# Antibody side chains against a monooxygenase

The target is antibiotic biosynthesis monooxygenase from Acetobacteraceae: MSERTAFVVIAEFVARPERMGDFLVECRADAASSVGLEPGCRSFDAVVPDDAPDHVVLYEVYDSAAAFAAHKATAHYARFAQAVAEMTVGTPVVRSCTRVG

The starting antibody Fv, numbered sequentially along VH and along VL: VH: QVQLQQPGADLVRPGVSVKLSCKASGYTFTDHAINWVKQRPGQGLEWIGMIEPGDGSTRLSQKFKDKATLTVDKSSSTAYMQLSSPTSEDSAVYYCARTIEGSGIIAYWGQGTLVTVSA VL: DIVLTQSPASLTVSLGQRATISCRASKSLTVLEFNFLEWYQQKPGQPPKLLIYRASNLESGIPARFSGSGSRTDFTLTINPVEADDVATYYCQQTYITPYTFGGGTKLEIK

The two are predicted to dock like this:
């Protein structure tokens, strides 16, 4: 397994009315903790589609599937999962992806 | 060690508001939410609401929206719940309880205050 | 509000047997593979005591004969083997979204 092979996760959430600001705080906290505390997290970006201002898309890059499994075992991931339960609607769409460019 | 200290009992006249206290110790008060739970004699548990001591924000069950008011005094590490216009339906044990790690998981409970609203 | 339906309302078992308590939620409590469901034990005159958090995680200091399982809407607390100290009322609570509602409780007795 190449250390340069990226394991990419794309996750999309829809924030509840009046909770978008709180949810962005939680997304930024998860991003900062992931990059700062997880040696296997290469990058973690949170973006808001211009045409869907209540959506947040996370683009996450890990060294491997094992690094993503380690991410899911962290306390900051557990905190983020609680924020998703409280602050979003519907089922989040989470996809593991192959990076092609 | 985490402790939530509540008075054991409070006798209340109908219609006279009462303020229940919950004094926290053994942790940084502003780091964890305080929940309030009602239990009538011989009945189940009923979640009233929660307060974030850091900024004072609250969440209340709709049933208690006009009945309960949650506040904190950060300088004394004390959470309060005020019951407005008590009736016999408000006679119950009231627990305060603390979550863990910025979650909804309630792990630390006070001993409860038995509120009796006299006829 | 999320409704939690516990069954049975009361349960009588012999010492050393298995007790199984069910909690069904009116909507899924699963987000990002976390199950936002807790189990509590309450003895008369005492506050509730946390047994299981996030459906399946044993709280520190709780005997291993307590276990939790389930996901989405269907959750189970298992006590195996049942001991005399387990005579209590058991509650599930969802912590998915406020109000953090409780189940109606299950009273466990020993014959």
């Amino acid at each position: 397994m190449s250390e340069r092979t990226a394991f990419v996760v794309i996750a999309e959430f829809v924030a509840r009315p009046e909770r978008m600001g709180d949810f962005l705080v939680e997304c930024r906290a998860d991003a900062a903790s992931s990059v700062g505390l997880e040696p296997g997290c290469r990058s973690f970006d949170a973006v808001v589609p211009d045409d869907a201002p209540d959506h947040v898309v996370l683009y996450e890059v890990y060294d491997s599937a094992a690094a993503f499994a380690a991410h899911k075992a962290t306390a900051h991931y557990a905190r983020f999962a609680q924020a998703v339960a409280e602050m979003t609607v519907g089922t989040p769409v989470v996809r593991s992806c192959t990076r092609v460019g | 060690q985490v402790q939530l200290q509540q008075p054991g009992a409070d006798l209340v006249r109908p219609g006279v508001s009462v303020k229940l206290s919950c004094k926290a110790s053994g942790y940084t008060f502003t780091d964890h939410a305080i929940n309030w739970v009602k239990q009538r004699p011989g009945q189940g548990l009923e979640w009233i609401g929660m307060i974030e001591p850091g900024d004072g924000s609250t969440r209340l069950s709709q049933k208690f929206k006009d009945k309960a008011t949650l506040t904190v005094d950060k300088s004394s590490s004390t959470a309060y719940m005020q019951l407005s216009s008590p009736t016999s339906e408000d006679s119950a044990v009231y627990y305060c309880a603390r979550t863990i790690e910025g979650s909804g998981i309630i792990a630390y409970w006070g001993q409860g205050t038995l509120v009796t609203v006299s006829a | 509000d999320i409704v939690l339906t516990q069954s049975p309302a009361s349960l009588t078992v012999s010492l050393g047997q298995r007790a199984t308590i069910s909690c069904r939620a009116s909507k899924s409590l699963t987000v990002l593979e976390f199950n936002f469901l807790e189990w509590y034990q309450q003895k008369p005159g005492q506050p509730p005591k946390l047994l299981i958090y996030r459906a399946s995680n044993l709280e520190s200091g709780i005997p291993a004969r307590f276990s939790g399982s389930g996901s989405r809407t269907d959750f189970t607390l298992t006590i195996n083997p049942v001991e005399a100290d387990d005579v209590a009322t058991y509650y599930c609570q969802q912590t998915y979204i406020t109000p953090y509602t409780f189940g109606g409780g299950t009273k466990l007795e020993i014959k």

All structures and binding effects here are model predictions, and experiments might disagree.

## The loops facing the target's helical surface

Judge the VH G104A/VL L32R candidate: does predicted binding drop? Yes, it drops steeply. In the starting design, VH G104 makes a backbone hydrogen bond to target Q82. VL L32, in CDR-L1, makes one to target Y77 and rests against target Y77, F80, A81 and V84. The candidate has no reliable pose. A charged arginine probably suits that hydrophobic patch poorly, though either swap could be responsible.

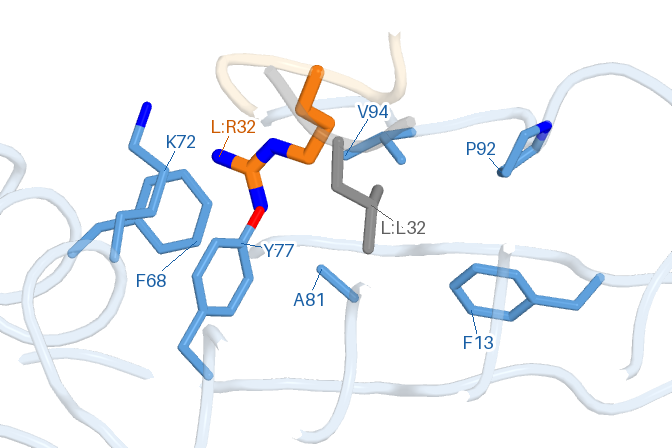
VL L32R overlaid on the starting pose near target F13, Y77 and A81, with the old side chain gray, the new one orange and the target's residues blue. Throughout, dashed lines are the polar contacts of just the one model drawn; the text goes by what most predictions agree on, which may be fewer bonds.

True or false: with VH R59L, the binder is no longer predicted to bind as well as the current lead. True, it fares far worse. VH R59, in CDR-H2, sits near target R19, so removing one of two positive charges might seem helpful. Yet with leucine the model cannot settle on a pose, a result the starting contacts do not explain.

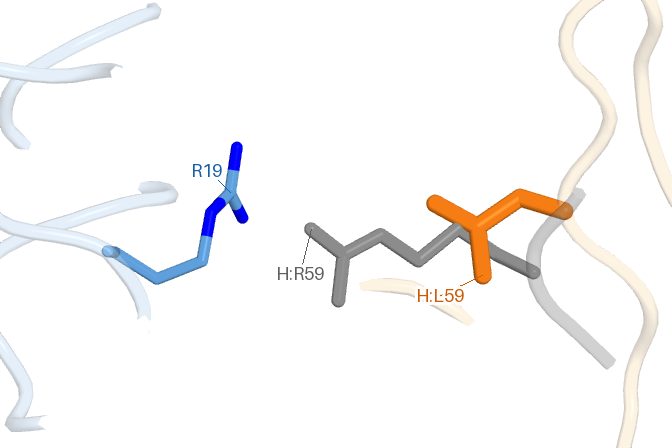
VH R59L beside target R19.

Is predicted binding impaired by VL F34Q/F36S? Yes, severely. In CDR-L1, VL F34 covers target Y77, A78 and A81, while VL F36 covers target A81, Q82 and A85. The polar replacements yield no dependable pose. Alanines on a helix offer no side-chain hydrogen bonds, so losing their nonpolar cover is a plausible cause.

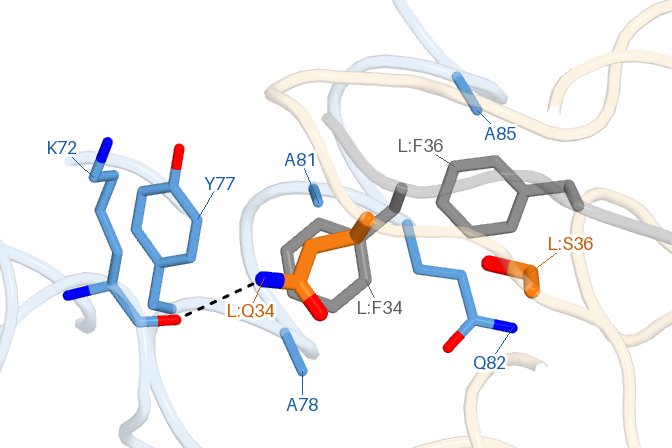
VL F34Q/F36S with target Y77, A78, A81, Q82 and A85.

Judge VL F36H alone: does modelled binding drop? Yes, sharply. Histidine keeps a flat ring where phenylalanine lay against target A81, Q82 and A85, but the binder's placement becomes uncertain. This suggests that the site needs a larger or less polar ring than histidine provides.

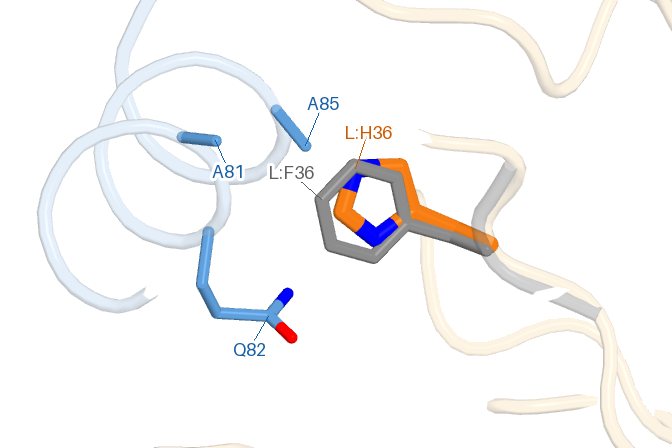
VL F36H overlaid on the starting pose beside target A81, Q82 and A85.

## CDR-L3 and the region around target Q82 and E86

True or false: with VL Y100F, predicted binding falls below that of the current lead. True, by a wide margin. The swap removes only the hydroxyl with which this CDR-L3 tyrosine hydrogen bonds to target E86, and no convincing pose remains. A wholly nonpolar side chain may be a poor neighbor for that carboxylate.

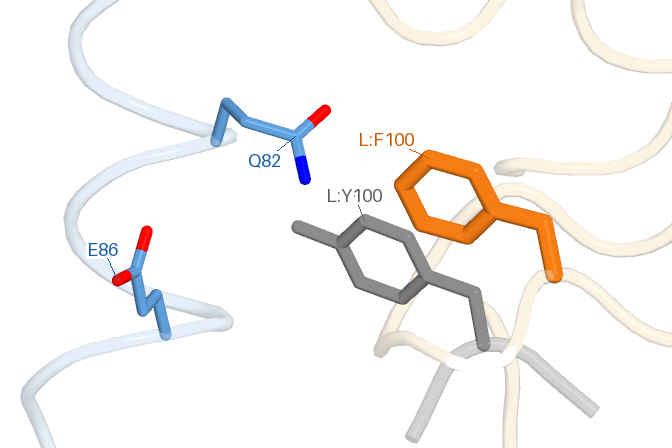
VL Y100F near target Q82 and E86.

Is modelled binding impaired by VH G104S/VL F36T? Yes, heavily. Serine adds a side chain where the CDR-H3 backbone meets target Q82, and threonine replaces the ring over target A81, Q82 and A85. The model finds no trustworthy pose. Losing the ring may be enough, as the histidine swap suggests, so the glycine's own importance stays unresolved.

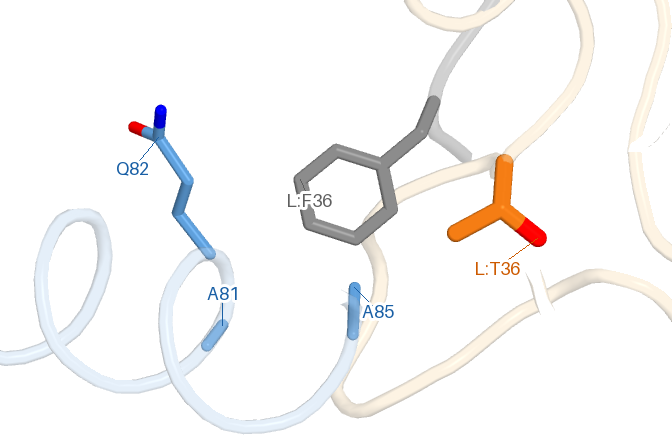
VL F36T facing target A81, Q82 and A85.

Judge the VL V31A/Y100R candidate: does predicted binding drop? No, it climbs, and this becomes the current lead. VL V31 touched target V84 and A85, whereas alanine keeps only A85. VL R100 gives up the tyrosine's hydrogen bond and merely grazes target Q82 and E86, so that bond is dispensable in this setting. Unlike phenylalanine, arginine may offer a compatible polar group near the acid. Neither swap can be credited alone, and both carry forward.

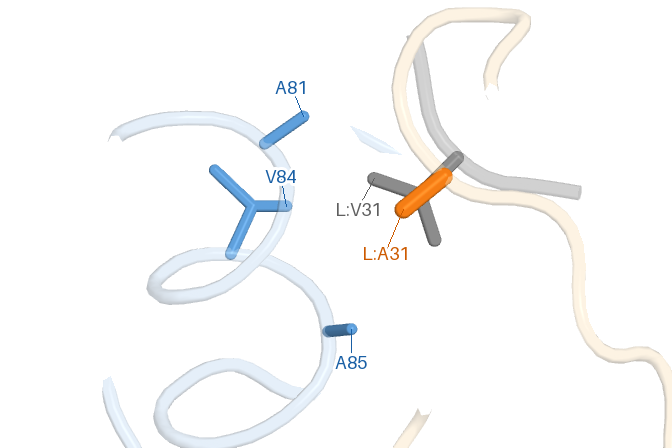
VL V31A beside target A81, V84 and A85.

## CDR-L1 and the hydrophobic patch

True or false: with VL A31L, the binder is expected to bind less well than the current lead. True, it loses ground. Leucine reaches target V84 and P92 as well as A85. Its neighbor VL L32 also picks up target P92, but loses its packing against target Y77 and F80. The added bulk seems to draw that neighbor away from more valuable aromatic partners.

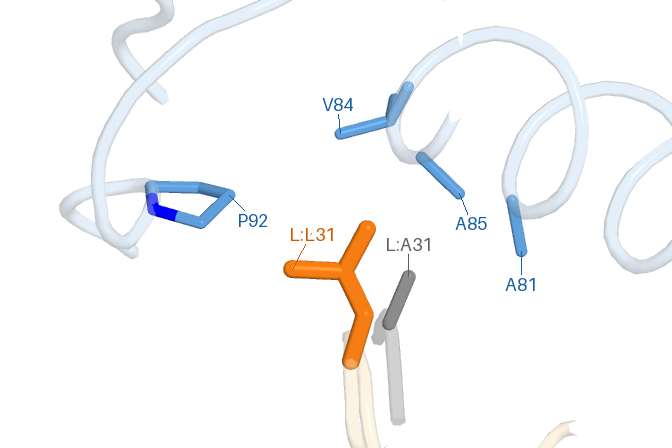
VL A31L among target A81, V84, A85 and P92.

Is predicted binding impaired by VL L32M? Yes, it is weakened. Methionine keeps leucine's contacts with target Y77, F80, A81 and V84 and extends to F13 on a target strand. The contacts alone do not explain the decline, though a more flexible side chain may cost more to hold in place.

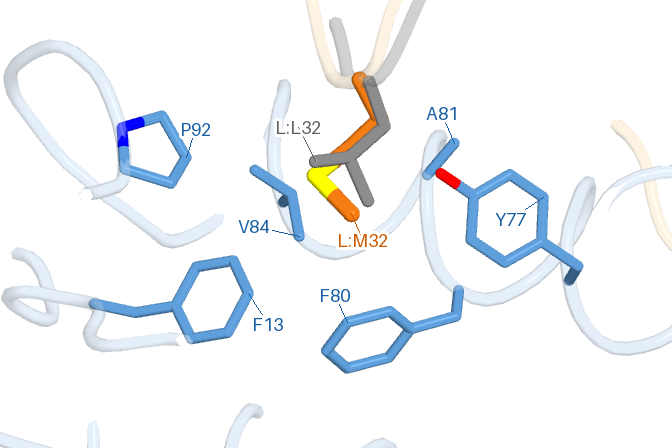
VL L32M with target F13, Y77, F80, A81 and V84.

Judge VL L32F: does computed binding drop? Yes, it declines. Phenylalanine also keeps leucine's packing partners and adds target F13. VL E33 gains packing and a hydrogen bond with target Y77, and VL T98 gains a backbone hydrogen bond to target E86. However, VL A31 leaves target A85, and VL Y96 loses the backbone hydrogen bond to target Q82 that it has in the current lead. With both larger hydrophobic residues falling short, leucine's shape appears to matter more than extra reach.

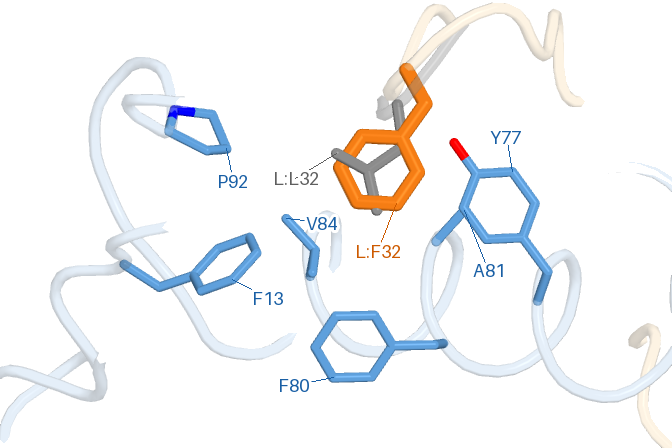
VL L32F with target F13, Y77, F80, A81 and V84.

## Side chains around target A81 and A85

True or false: with VL F36I/Y96Q, predicted binding no longer matches the current lead. True, it falls far short. VL F36 was lying against target A81 and Q82, while VL Y96 touched target A85 and bonded to Q82 through the backbone. The candidate cannot be placed with confidence. Isoleucine is nonpolar but may be a poor substitute for a flat ring, although the glutamine could also contribute.

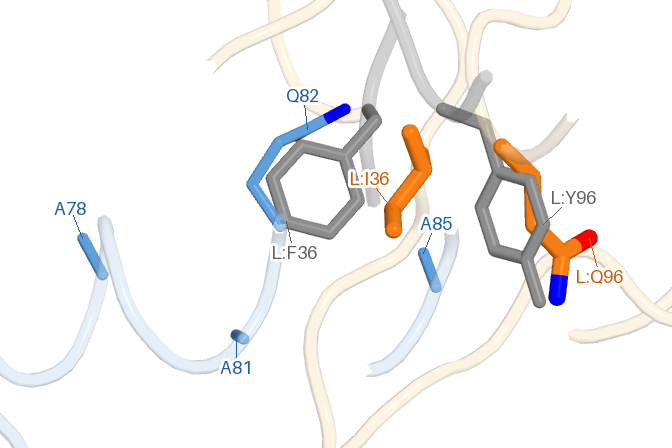
VL F36I/Y96Q near target A78, A81, Q82 and A85.

Is modelled binding impaired by VH R59Y/VL A31Y? Yes, greatly. Tyrosines replace the arginine near target R19 and the alanine against target A85, leaving no well-defined pose. Both positions fared worse when changed singly to leucine, so the lost arginine, crowding in CDR-L1 or both could be responsible.

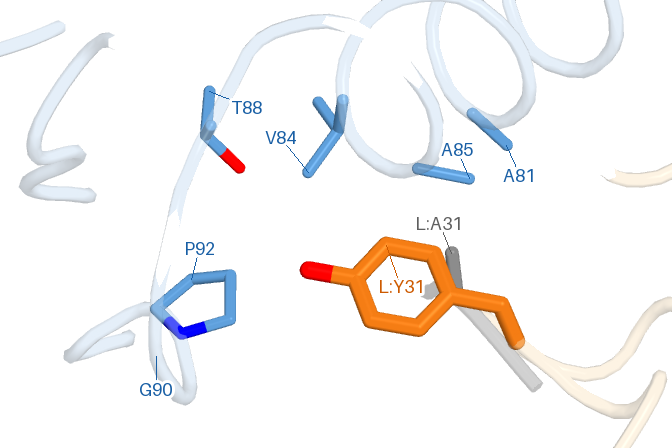
VL A31Y near target A81, V84, A85 and P92.

Judge the VL F36I/I97Y candidate: does predicted binding drop? Yes, dramatically. The ring against target A81 and Q82 goes again, and a bulkier residue replaces VL I97, which rested on target E86. No credible pose emerges. Since every candidate lacking VL F36 fares this badly, the result says little about tyrosine at VL 97.

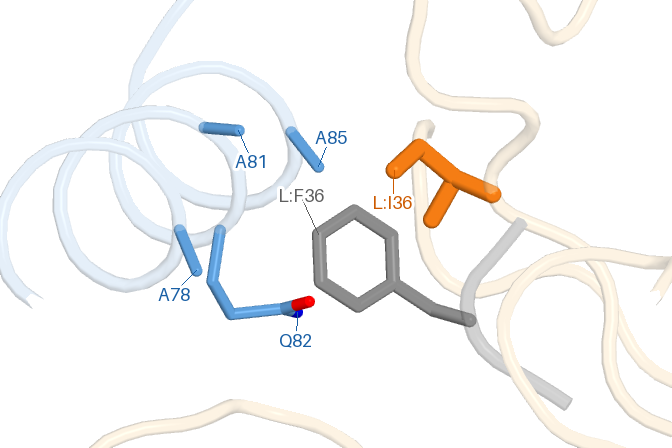
VL F36I facing target A78, A81, Q82 and A85.

True or false: with VH I106F/VL F34L, the binder is predicted to bind less well than the current lead. False; it binds better in the model and takes over as the current lead, keeping both swaps. VH 106, in CDR-H3, has no steady target contact before or after. VL L34 still covers target Y77 and A78 but releases A81, which VL A31 now touches instead of A85.

Backbone hydrogen bonds form from VH S103 to target Q82 and from VL L32 to target Y77, while the one from VL Y96 to target Q82 disappears. VL K27 also no longer sits near the like-charged target R16. The loops may be seating more comfortably, but neither swap is isolated.

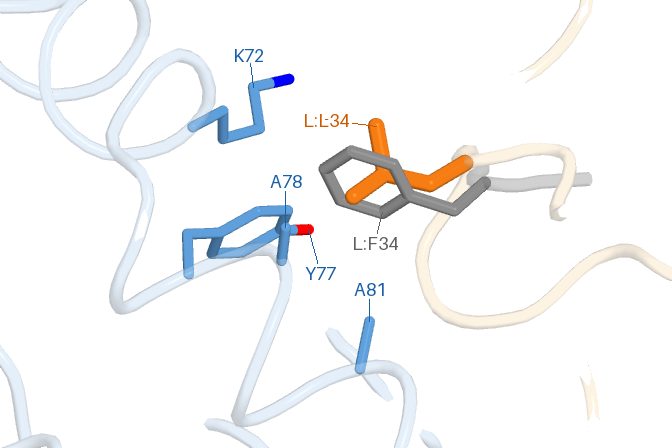
VL F34L beside target K72, Y77, A78 and A81.

Is predicted binding impaired by VL Y96V? Not at all; it is enhanced, and the swap is kept. Tyrosine pressed against target A85, whereas valine only brushes target Q82, A85 and E86. Meanwhile VL F36 extends its contact to target A78. Trimming this CDR-L3 side chain may let that ring settle better along the helix.

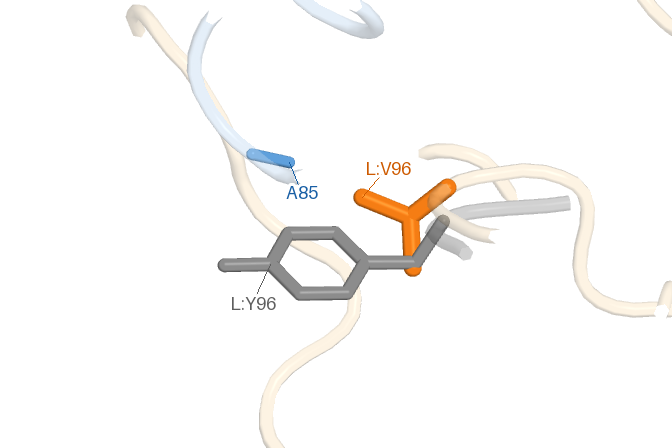
VL Y96V beside target A85.

## What this target wants from a binder

The best design overall carries VH I106F and VL V31A/F34L/Y96V/Y100R. It has a confidently modelled interface and is predicted to bind far better than the starting design.

Its sequence: VH: QVQLQQPGADLVRPGVSVKLSCKASGYTFTDHAINWVKQRPGQGLEWIGMIEPGDGSTRLSQKFKDKATLTVDKSSSTAYMQLSSPTSEDSAVYYCARTIEGSGIFAYWGQGTLVTVSA VL: DIVLTQSPASLTVSLGQRATISCRASKSLTALELNFLEWYQQKPGQPPKLLIYRASNLESGIPARFSGSGSRTDFTLTINPVEADDVATYYCQQTVITPRTFGGGTKLEIK

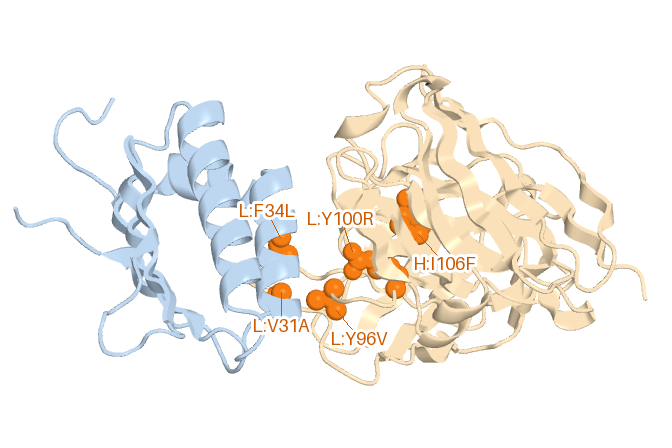
The whole final complex, with the target pale blue, the binder pale orange and side chains that differ from the start as orange spheres.

The predictions favor nonpolar cover, mostly from CDR-L1, along the target's helical surface from Y77 to A85. Leucine is preferred at VL 32, against target Y77, F80, A81, V84 and P92. Phenylalanine is preferred at VL 36, over target A78, A81 and Q82. Around them, the best design uses smaller hydrophobic residues: alanine at VL 31, leucine at VL 34 and valine at VL 96. VL I97 lies against target A85 and E86.

Polar contacts frame this patch. VL E33 forms a salt bridge with target K72, VL T95 makes a backbone hydrogen bond to target Q82, and VL T98 hydrogen bonds to target E86. VH R59 also forms a salt bridge with target E86 in this design, which may help explain why it is worth keeping despite nearby target R19. At VL 100, the predictions favor a side chain with a polar tip.

They argue against enlarging VL 31 or VL 32, replacing VL F36 or VH R59, and putting phenylalanine at VL 100. More tentatively, they disfavor polar or charged side chains on the hydrophobic patch. Throughout, they favor side chains that leave their neighbors well seated over those that simply touch more of the target.